# Mutating a nanobody against a Rhodobacterales chemotaxis protein

The binder covered a helical surface of a chemotaxis protein from Rhodobacterales, where acidic side chains lay among arginines and hydrophobic residues. All structures and changes in binding described here were computed, not measured.

Target sequence: MTPTFQSRRTSLVPIAAALQAATVEYAESRLAFEKVSQELQAARLCQAPERVELADQSDAAVEAMEVSQERVANLMAGLQAMGGLSDFYAFVSAHNRDAT

Starting binder, a 116-residue nanobody: QVQLVESGGGLVRTGGSLRLSCAASGSISGRNPMKWYRQAPGLQREWIATIGRTGFAAYASSVEGRFTGSRENEETVYLYLNNLEPEDTAVYYCEVRDRETKVDYWGQGTQVTVSS

Computed backbone of the complex, before any changes:
């Protein structure tokens, strides 16, 4: 049986939500990393004791960026394997217009 | 114990390109993220790129679109510096942190000088 147009749109909703969530996680992790990197470099210059905790926070932010971007890549690869990248872009465009 | 060695720096004209490399030796297990920093004279050391375990790369906004990082293997990463400008003049460092021991390892740095 060939899926209907409405059935294909329903199948894409969870994937679009997951991509948006991973993108937000990346952006938040990126901002956290940039802030902690400034603080860490200042702490290293002064050999302040908080440099160890700041380095841990820096590592955590890098891990979060890496995990979220890997999730984006995996979701995009899955869409490409399904032949659905152009369908996904059409869905996202329609979804963004509805959200406005 | 880990040693990092950066190489590939040099003098280049505005608009030129360089490839930096960072090679690790020693017992860092796996594909630890390797980070690139730079330090211009009189400024704080600045993060510019992270090259992750799985091909992930992130860049500071000041270099995004011009610099590209890649991982050759578990021990070696590259940073391709394209369309260089005089403000890119700095010592470029790589860094890796052993997440188990919490020890930071830094290379000696490689000088990049971009002339007008």

Numbering is sequential along each chain and follows no antibody scheme. Each mutant was compared with its parent, the best design at that point.

## 1. F56N and R99D

The predicted effect of F56N with R99D was unfavorable for binding. In the parent, F56 in CDR2 lay against target Y26, M65, E66 and Q69, while R99 in CDR3 grazed target D59, V62 and E63. The mutant could not be placed reliably. Lost aromatic packing and a new carboxylate near acidic residues were both plausible causes.

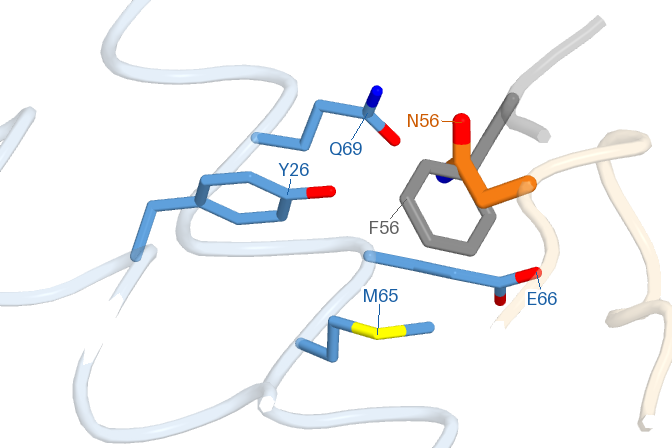
F56N beside target Y26, M65, E66 and Q69, with the old side chain gray, the new one orange and target residues blue. These views use one predicted model apiece and draw its polar contacts as dashes; the discussion ignores those that don't recur across predictions.

## 2. R53L, T54K and F56S

R53L, T54K and F56S were predicted to leave the binder about as able to bind. These CDR2 mutations removed the aromatic ring and the R53 salt bridge to target E66. In a shifted pose, K54 paired with target E70 and S56 hydrogen-bonded to target E66 and Q69, which may have compensated. The parent was kept.

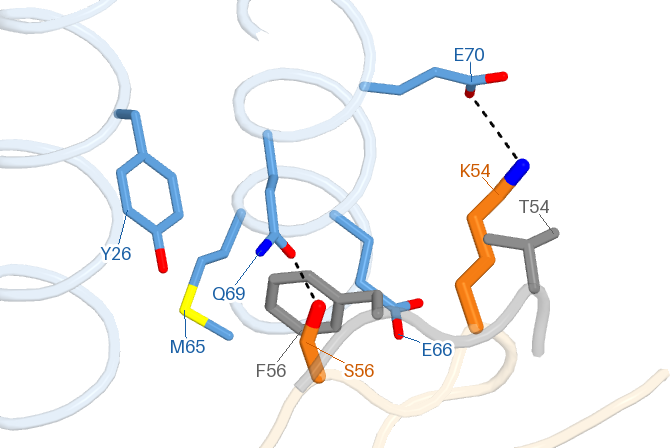
F56S and T54K with target Y26, M65, E66, Q69 and E70.

## 3. T50Q and F56H

Under T50Q and F56H, the modelled interaction was essentially unaffected. Q50 in CDR2 preserved the contact with target V62. H56 packed against target Q69 and E70, away from Y26 and M65, suggesting that a polar ring could find substitute partners. Neither mutation was retained.

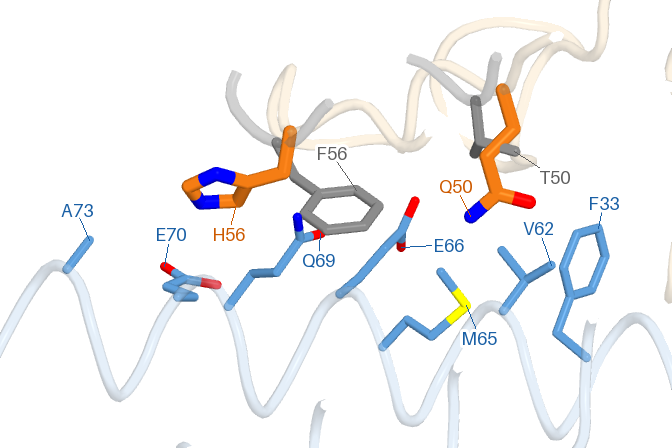
F56H and T50Q with target F33, V62, M65, Q69 and E70.

## 4. F56N and R97N

The F56N, R97N mutant was predicted to bind worse. It gave up both the CDR2 ring and the CDR3 arginine that had rested on target A55 and paired with target D56 and D59. No dependable pose emerged, but the short, neutral asparagines probably replaced these interactions poorly.

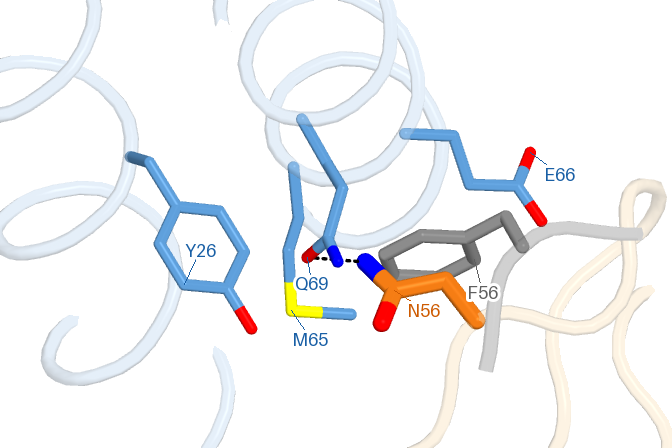
F56N with target Y26, M65, E66 and Q69.

## 5. R97Y and K102Y

The computed effect of R97Y with K102Y was neutral. CDR3 lost its salt bridges to target D56 and D59, but Y97 lay across target A55, D56 and D59, and Y102 reached target V52. Aromatic packing apparently could stand in for charge pairing here. The parent remained unchanged.

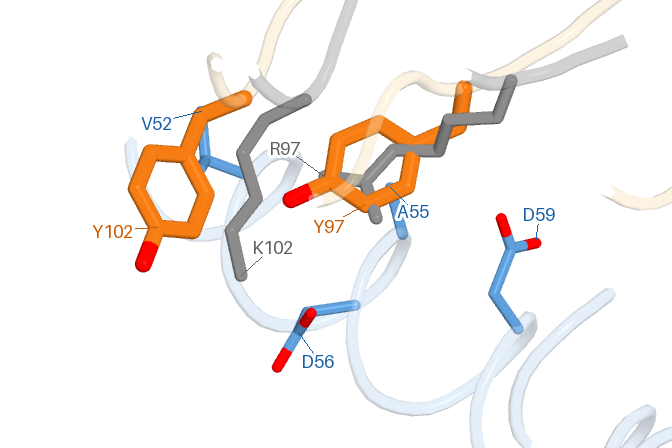
R97Y and K102Y with target V52, A55, D56 and D59.

## 6. P33V and D104E

P33V and D104E were predicted to leave the binder better able to bind. V33 in CDR1 still met target V62, and E104 in CDR3 still paired with target R44. Hydrogen bonds appeared from binder K35 to target S58 and from framework Y37 to target R44, hinting at a better fit that could be assigned to neither mutation alone. This mutant became the parent.

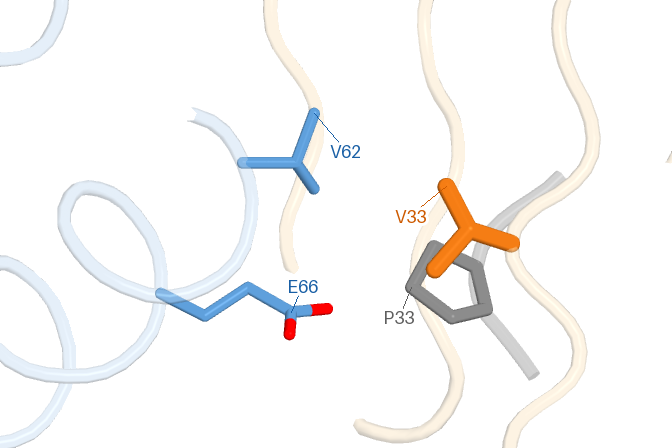
P33V with target V62 and E66.

## 7. K35R and T50E

Under K35R and T50E, the modelled interaction was strongly disfavored. K35 in CDR1 had bonded to target S58 and D59, and binder T50 had rested on target V62. The mutant had no reliable pose. A charge against that hydrophobic valine was a likely cost, although the bulkier arginine may have contributed.

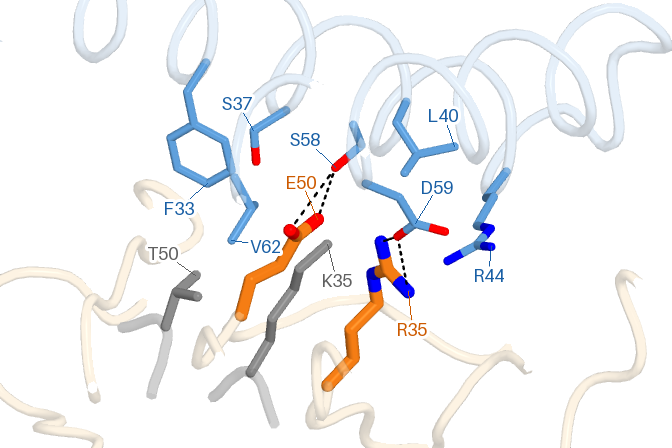
K35R and T50E with target F33, R44, S58, D59 and V62.

## 8. A58I and R97W

The A58I, R97W mutant was predicted to bind better. In CDR2, where alanine had scarcely reached the surface, I58 packed against target F33 and M65. W97 traded the arginine's salt bridges for broad contact with target V52, A55, D56 and D59, plus a hydrogen bond to D56. Greater burial of nonpolar surface probably outweighed the lost polar contacts, which included binder K35 to target S58. Both mutations were carried forward.

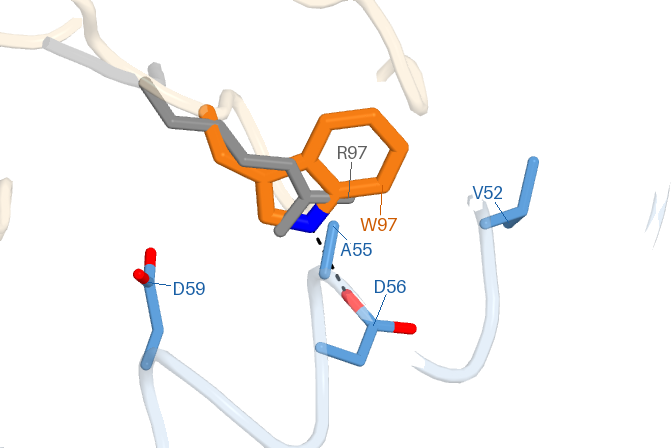
R97W with target V52, A55, D56 and D59.

## 9. K35R, F56V and R99H

The predicted effect of K35R, F56V and R99H was neutral. R35 bonded to target S58 and D59 but approached the like charge of target R44. V56 packed only against target E66, and H99 lost the parent's salt bridge to target E63. New contacts from R31 in CDR1 to target D59, A60 and E63 may have offset these costs. The parent was kept.

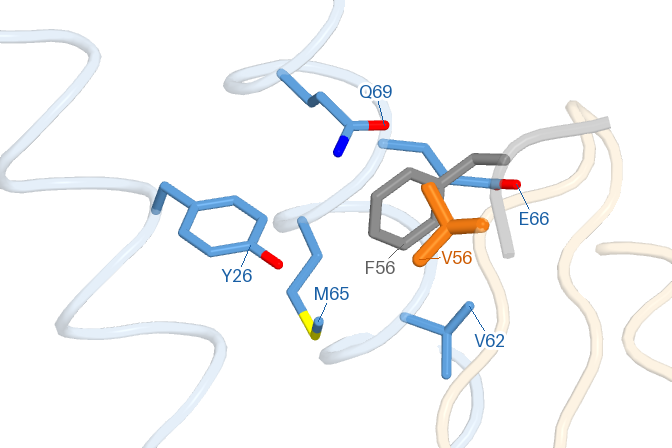
F56V with target Y26, V62, M65, E66 and Q69.

## 10. G52D and F56L

G52D and F56L were expected to leave the binder less able to bind. D52 in CDR2 put a carboxylate beside target E66, and L56 merely brushed target Q69. Binder K35 also lost its salt bridge to target D59. Repulsion and reduced packing could each have mattered.

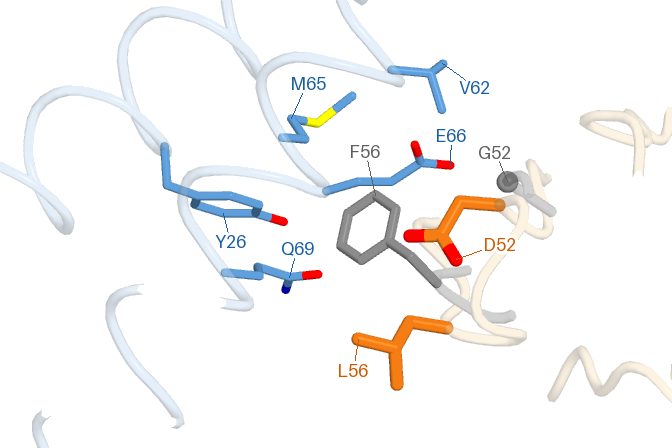
F56L and G52D with target Y26, V62, M65, E66 and Q69.

## 11. R53L and F56G

Under R53L and F56G, the computed interaction was disfavored. L53 kept the backbone hydrogen bond to target E66 and added contact with target E63. G56 offered only a backbone bond to target E66, so the missing ring, which had spanned target Y26, V62, M65, E66 and Q69, seemed the likelier cause.

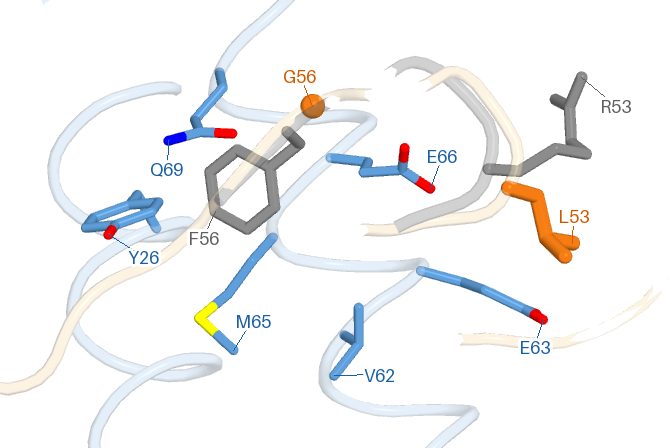
F56G and R53L with target Y26, E63, M65, E66 and Q69.

## 12. E95W and R99N

The E95W, R99N mutant was predicted to bind worse. Salt bridges from binder E95 to target R44 and from binder R99 to target E63 disappeared, and both new CDR3 side chains made only glancing contact. Binder K35 also parted from target D59. Framework W106 gained packing against target R44, apparently too little to compensate.

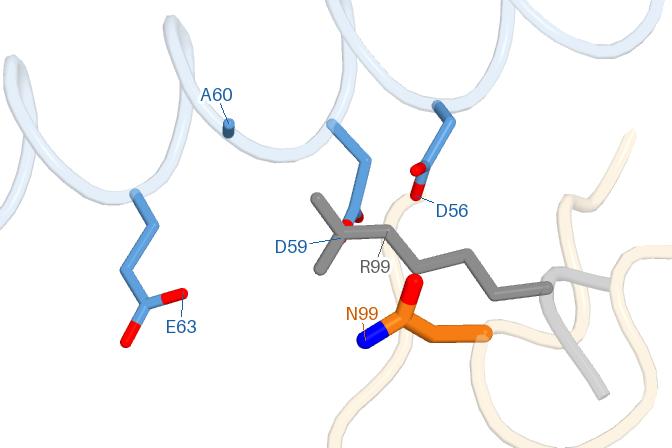
R99N with target D56, D59, A60 and E63.

## 13. T50P, R99I and V103E

The modelled effect of T50P, R99I and V103E was favorable for binding. The nonpolar P50 ring reached target F33 as well as V62. I99 hardly met the target, and E103 in CDR3 made no stable contact. Binder R31 gained a salt bridge to target D56 and packing against D59 and A60, while binder W97 and K102 lost their polar bonds to that D56. The P50 and R31 contacts offered plausible explanations, but no mutation was isolated. All three passed into the new parent.

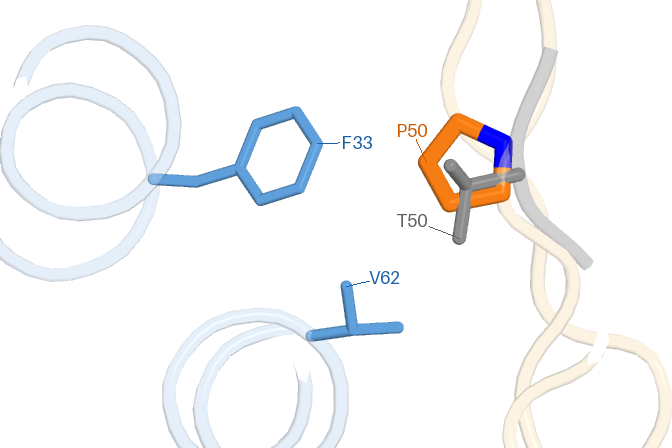
T50P with target F33 and V62.

## 14. Y59H and I99V

Y59H and I99V were predicted to leave binding about the same. H59 in CDR2 kept the hydrogen bond to target R30, as suited a backbone contact, and V99 stayed peripheral. Binder W97 and K102 regained their bonds to target D56 as binder R31 withdrew, apparently an even exchange. Neither mutation was retained.

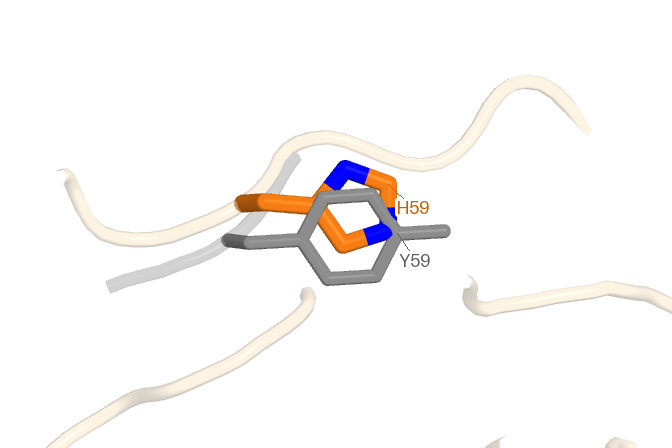
Y59H, with no target residue near enough to be drawn.

## 15. G52S and T54E

Under G52S and T54E, the predicted interaction was largely unaffected. S52 gained a hydrogen bond to target E66, whereas binder positions 53 and 54 lost theirs, although E54 still lay against it. The small serine may have balanced those losses. The parent was kept.

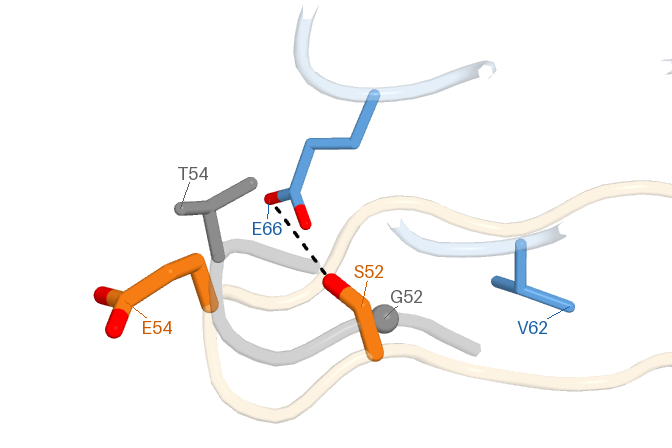
T54E and G52S with target V62 and E66.

## 16. P50L and F56N

The P50L, F56N mutant was computed to bind worse. L50 maintained contact with target F33 and V62, but N56 only skimmed target Q69, and binder R31 lost its hold on target D56, D59 and A60. These losses probably outweighed new salt bridges from binder R53 to target D59 and E66.

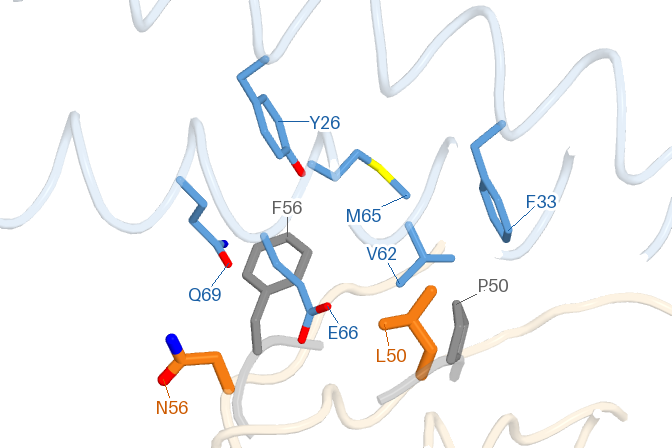
F56N and P50L with target Y26, F33, V62, M65, E66 and Q69.

## 17. P50K and F56N

The predicted effect of P50K with F56N was strongly unfavorable, and no trustworthy pose was obtained. This mutant differed from the preceding one only in having lysine instead of leucine at position 50. The larger loss therefore suggested that a charge was poorly tolerated beside target F33 and V62, consistent with the T50E mutant.

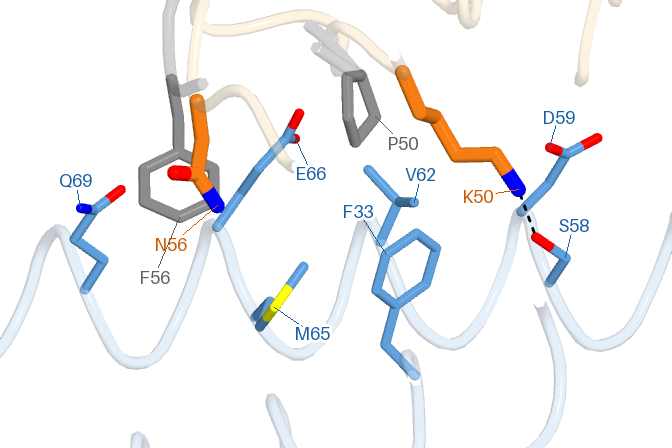
F56N and P50K with target F33, V62, M65, E66 and Q69.

## 18. G52E, T54L and E104D

G52E, T54L and E104D were predicted to leave the binder far less able to bind. With no reliable pose, explanations rested on the parent. E52 would have brought negative charge near target E66, while L54 lacked the hydroxyl that had bonded to that residue. D104 restored the shorter starting partner of target R44.

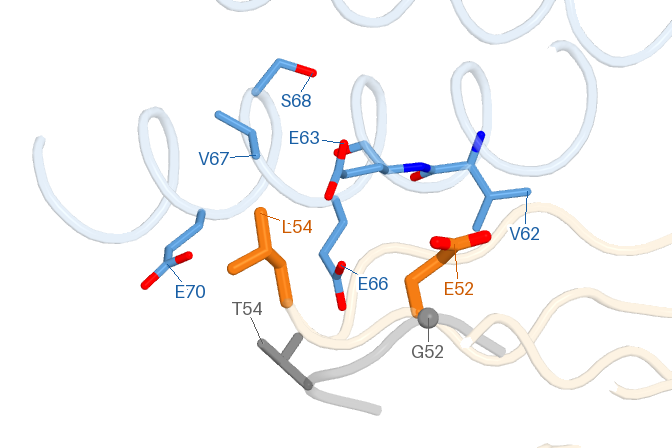
G52E and T54L, overlaid on the parent's pose, with target V62, E63, E66 and E70.

## 19. V33Y and G52K

Under V33Y and G52K, the modelled interaction was disfavored. Y33 kept its packing and hydrogen-bonded to target E63, and K52 paired with target E63 and E66. Binder R31 lost contacts, but the same loss had accompanied a neutral result in mutant 14. The contacts did not explain this outcome.

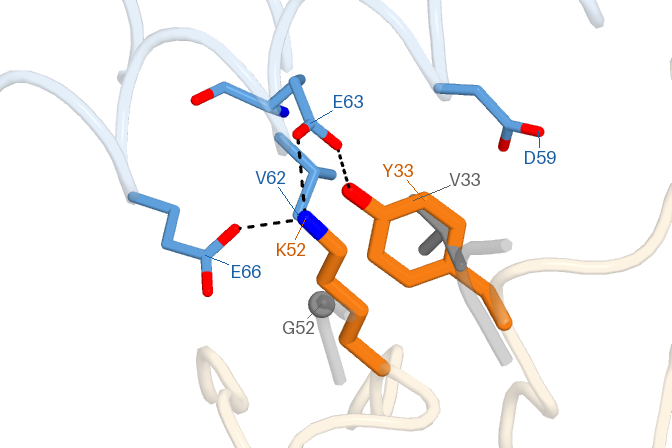
V33Y and G52K with target D59, V62, E63 and E66.

## The final design and what the predictions favored

Mutant 13 was the best design overall and was predicted, with a confidently modelled interface, to bind far better than the starting nanobody. It carried P33V, T50P, A58I, R97W, R99I, V103E and D104E.

Final sequence: QVQLVESGGGLVRTGGSLRLSCAASGSISGRNVMKWYRQAPGLQREWIAPIGRTGFAIYASSVEGRFTGSRENEETVYLYLNNLEPEDTAVYYCEVWDIETKEEYWGQGTQVTVSS

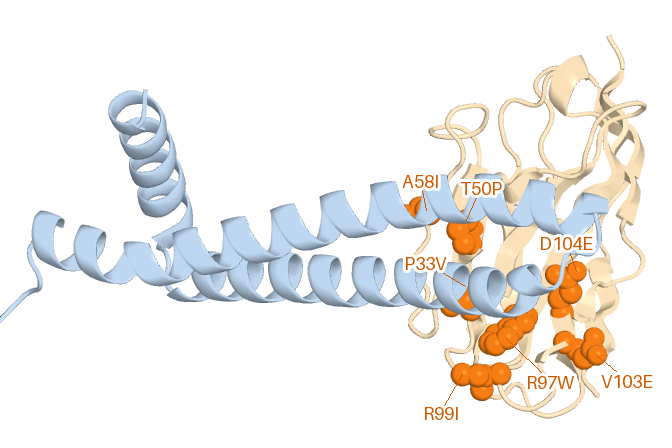
The final complex, with the target pale blue, the binder pale orange and side chains that differ from the start as orange spheres.

Because mutations came in groups, preferences at single positions remained inferences. The predictions favored nonpolar binder residues over target Y26, F33, V62 and M65, supplied by V33, W47, P50, F56 and I58. They also favored a large aromatic residue at binder position 97, over target V52, A55 and D56. Around this packing they favored complementary charges, with binder R31 and K35 facing the acidic stretch from target D56 to E63, and binder E95 and E104 facing target R44. Target E66 was served by hydrogen bonds from binder positions 53 and 54.

The predictions argued against either charge at binder position 50, against anything larger than glycine or serine at 52, and against giving up the E95 salt bridge. No mutant that replaced binder F56 improved predicted binding, and those that held level had all gained other contacts, so phenylalanine remained the favored side chain there.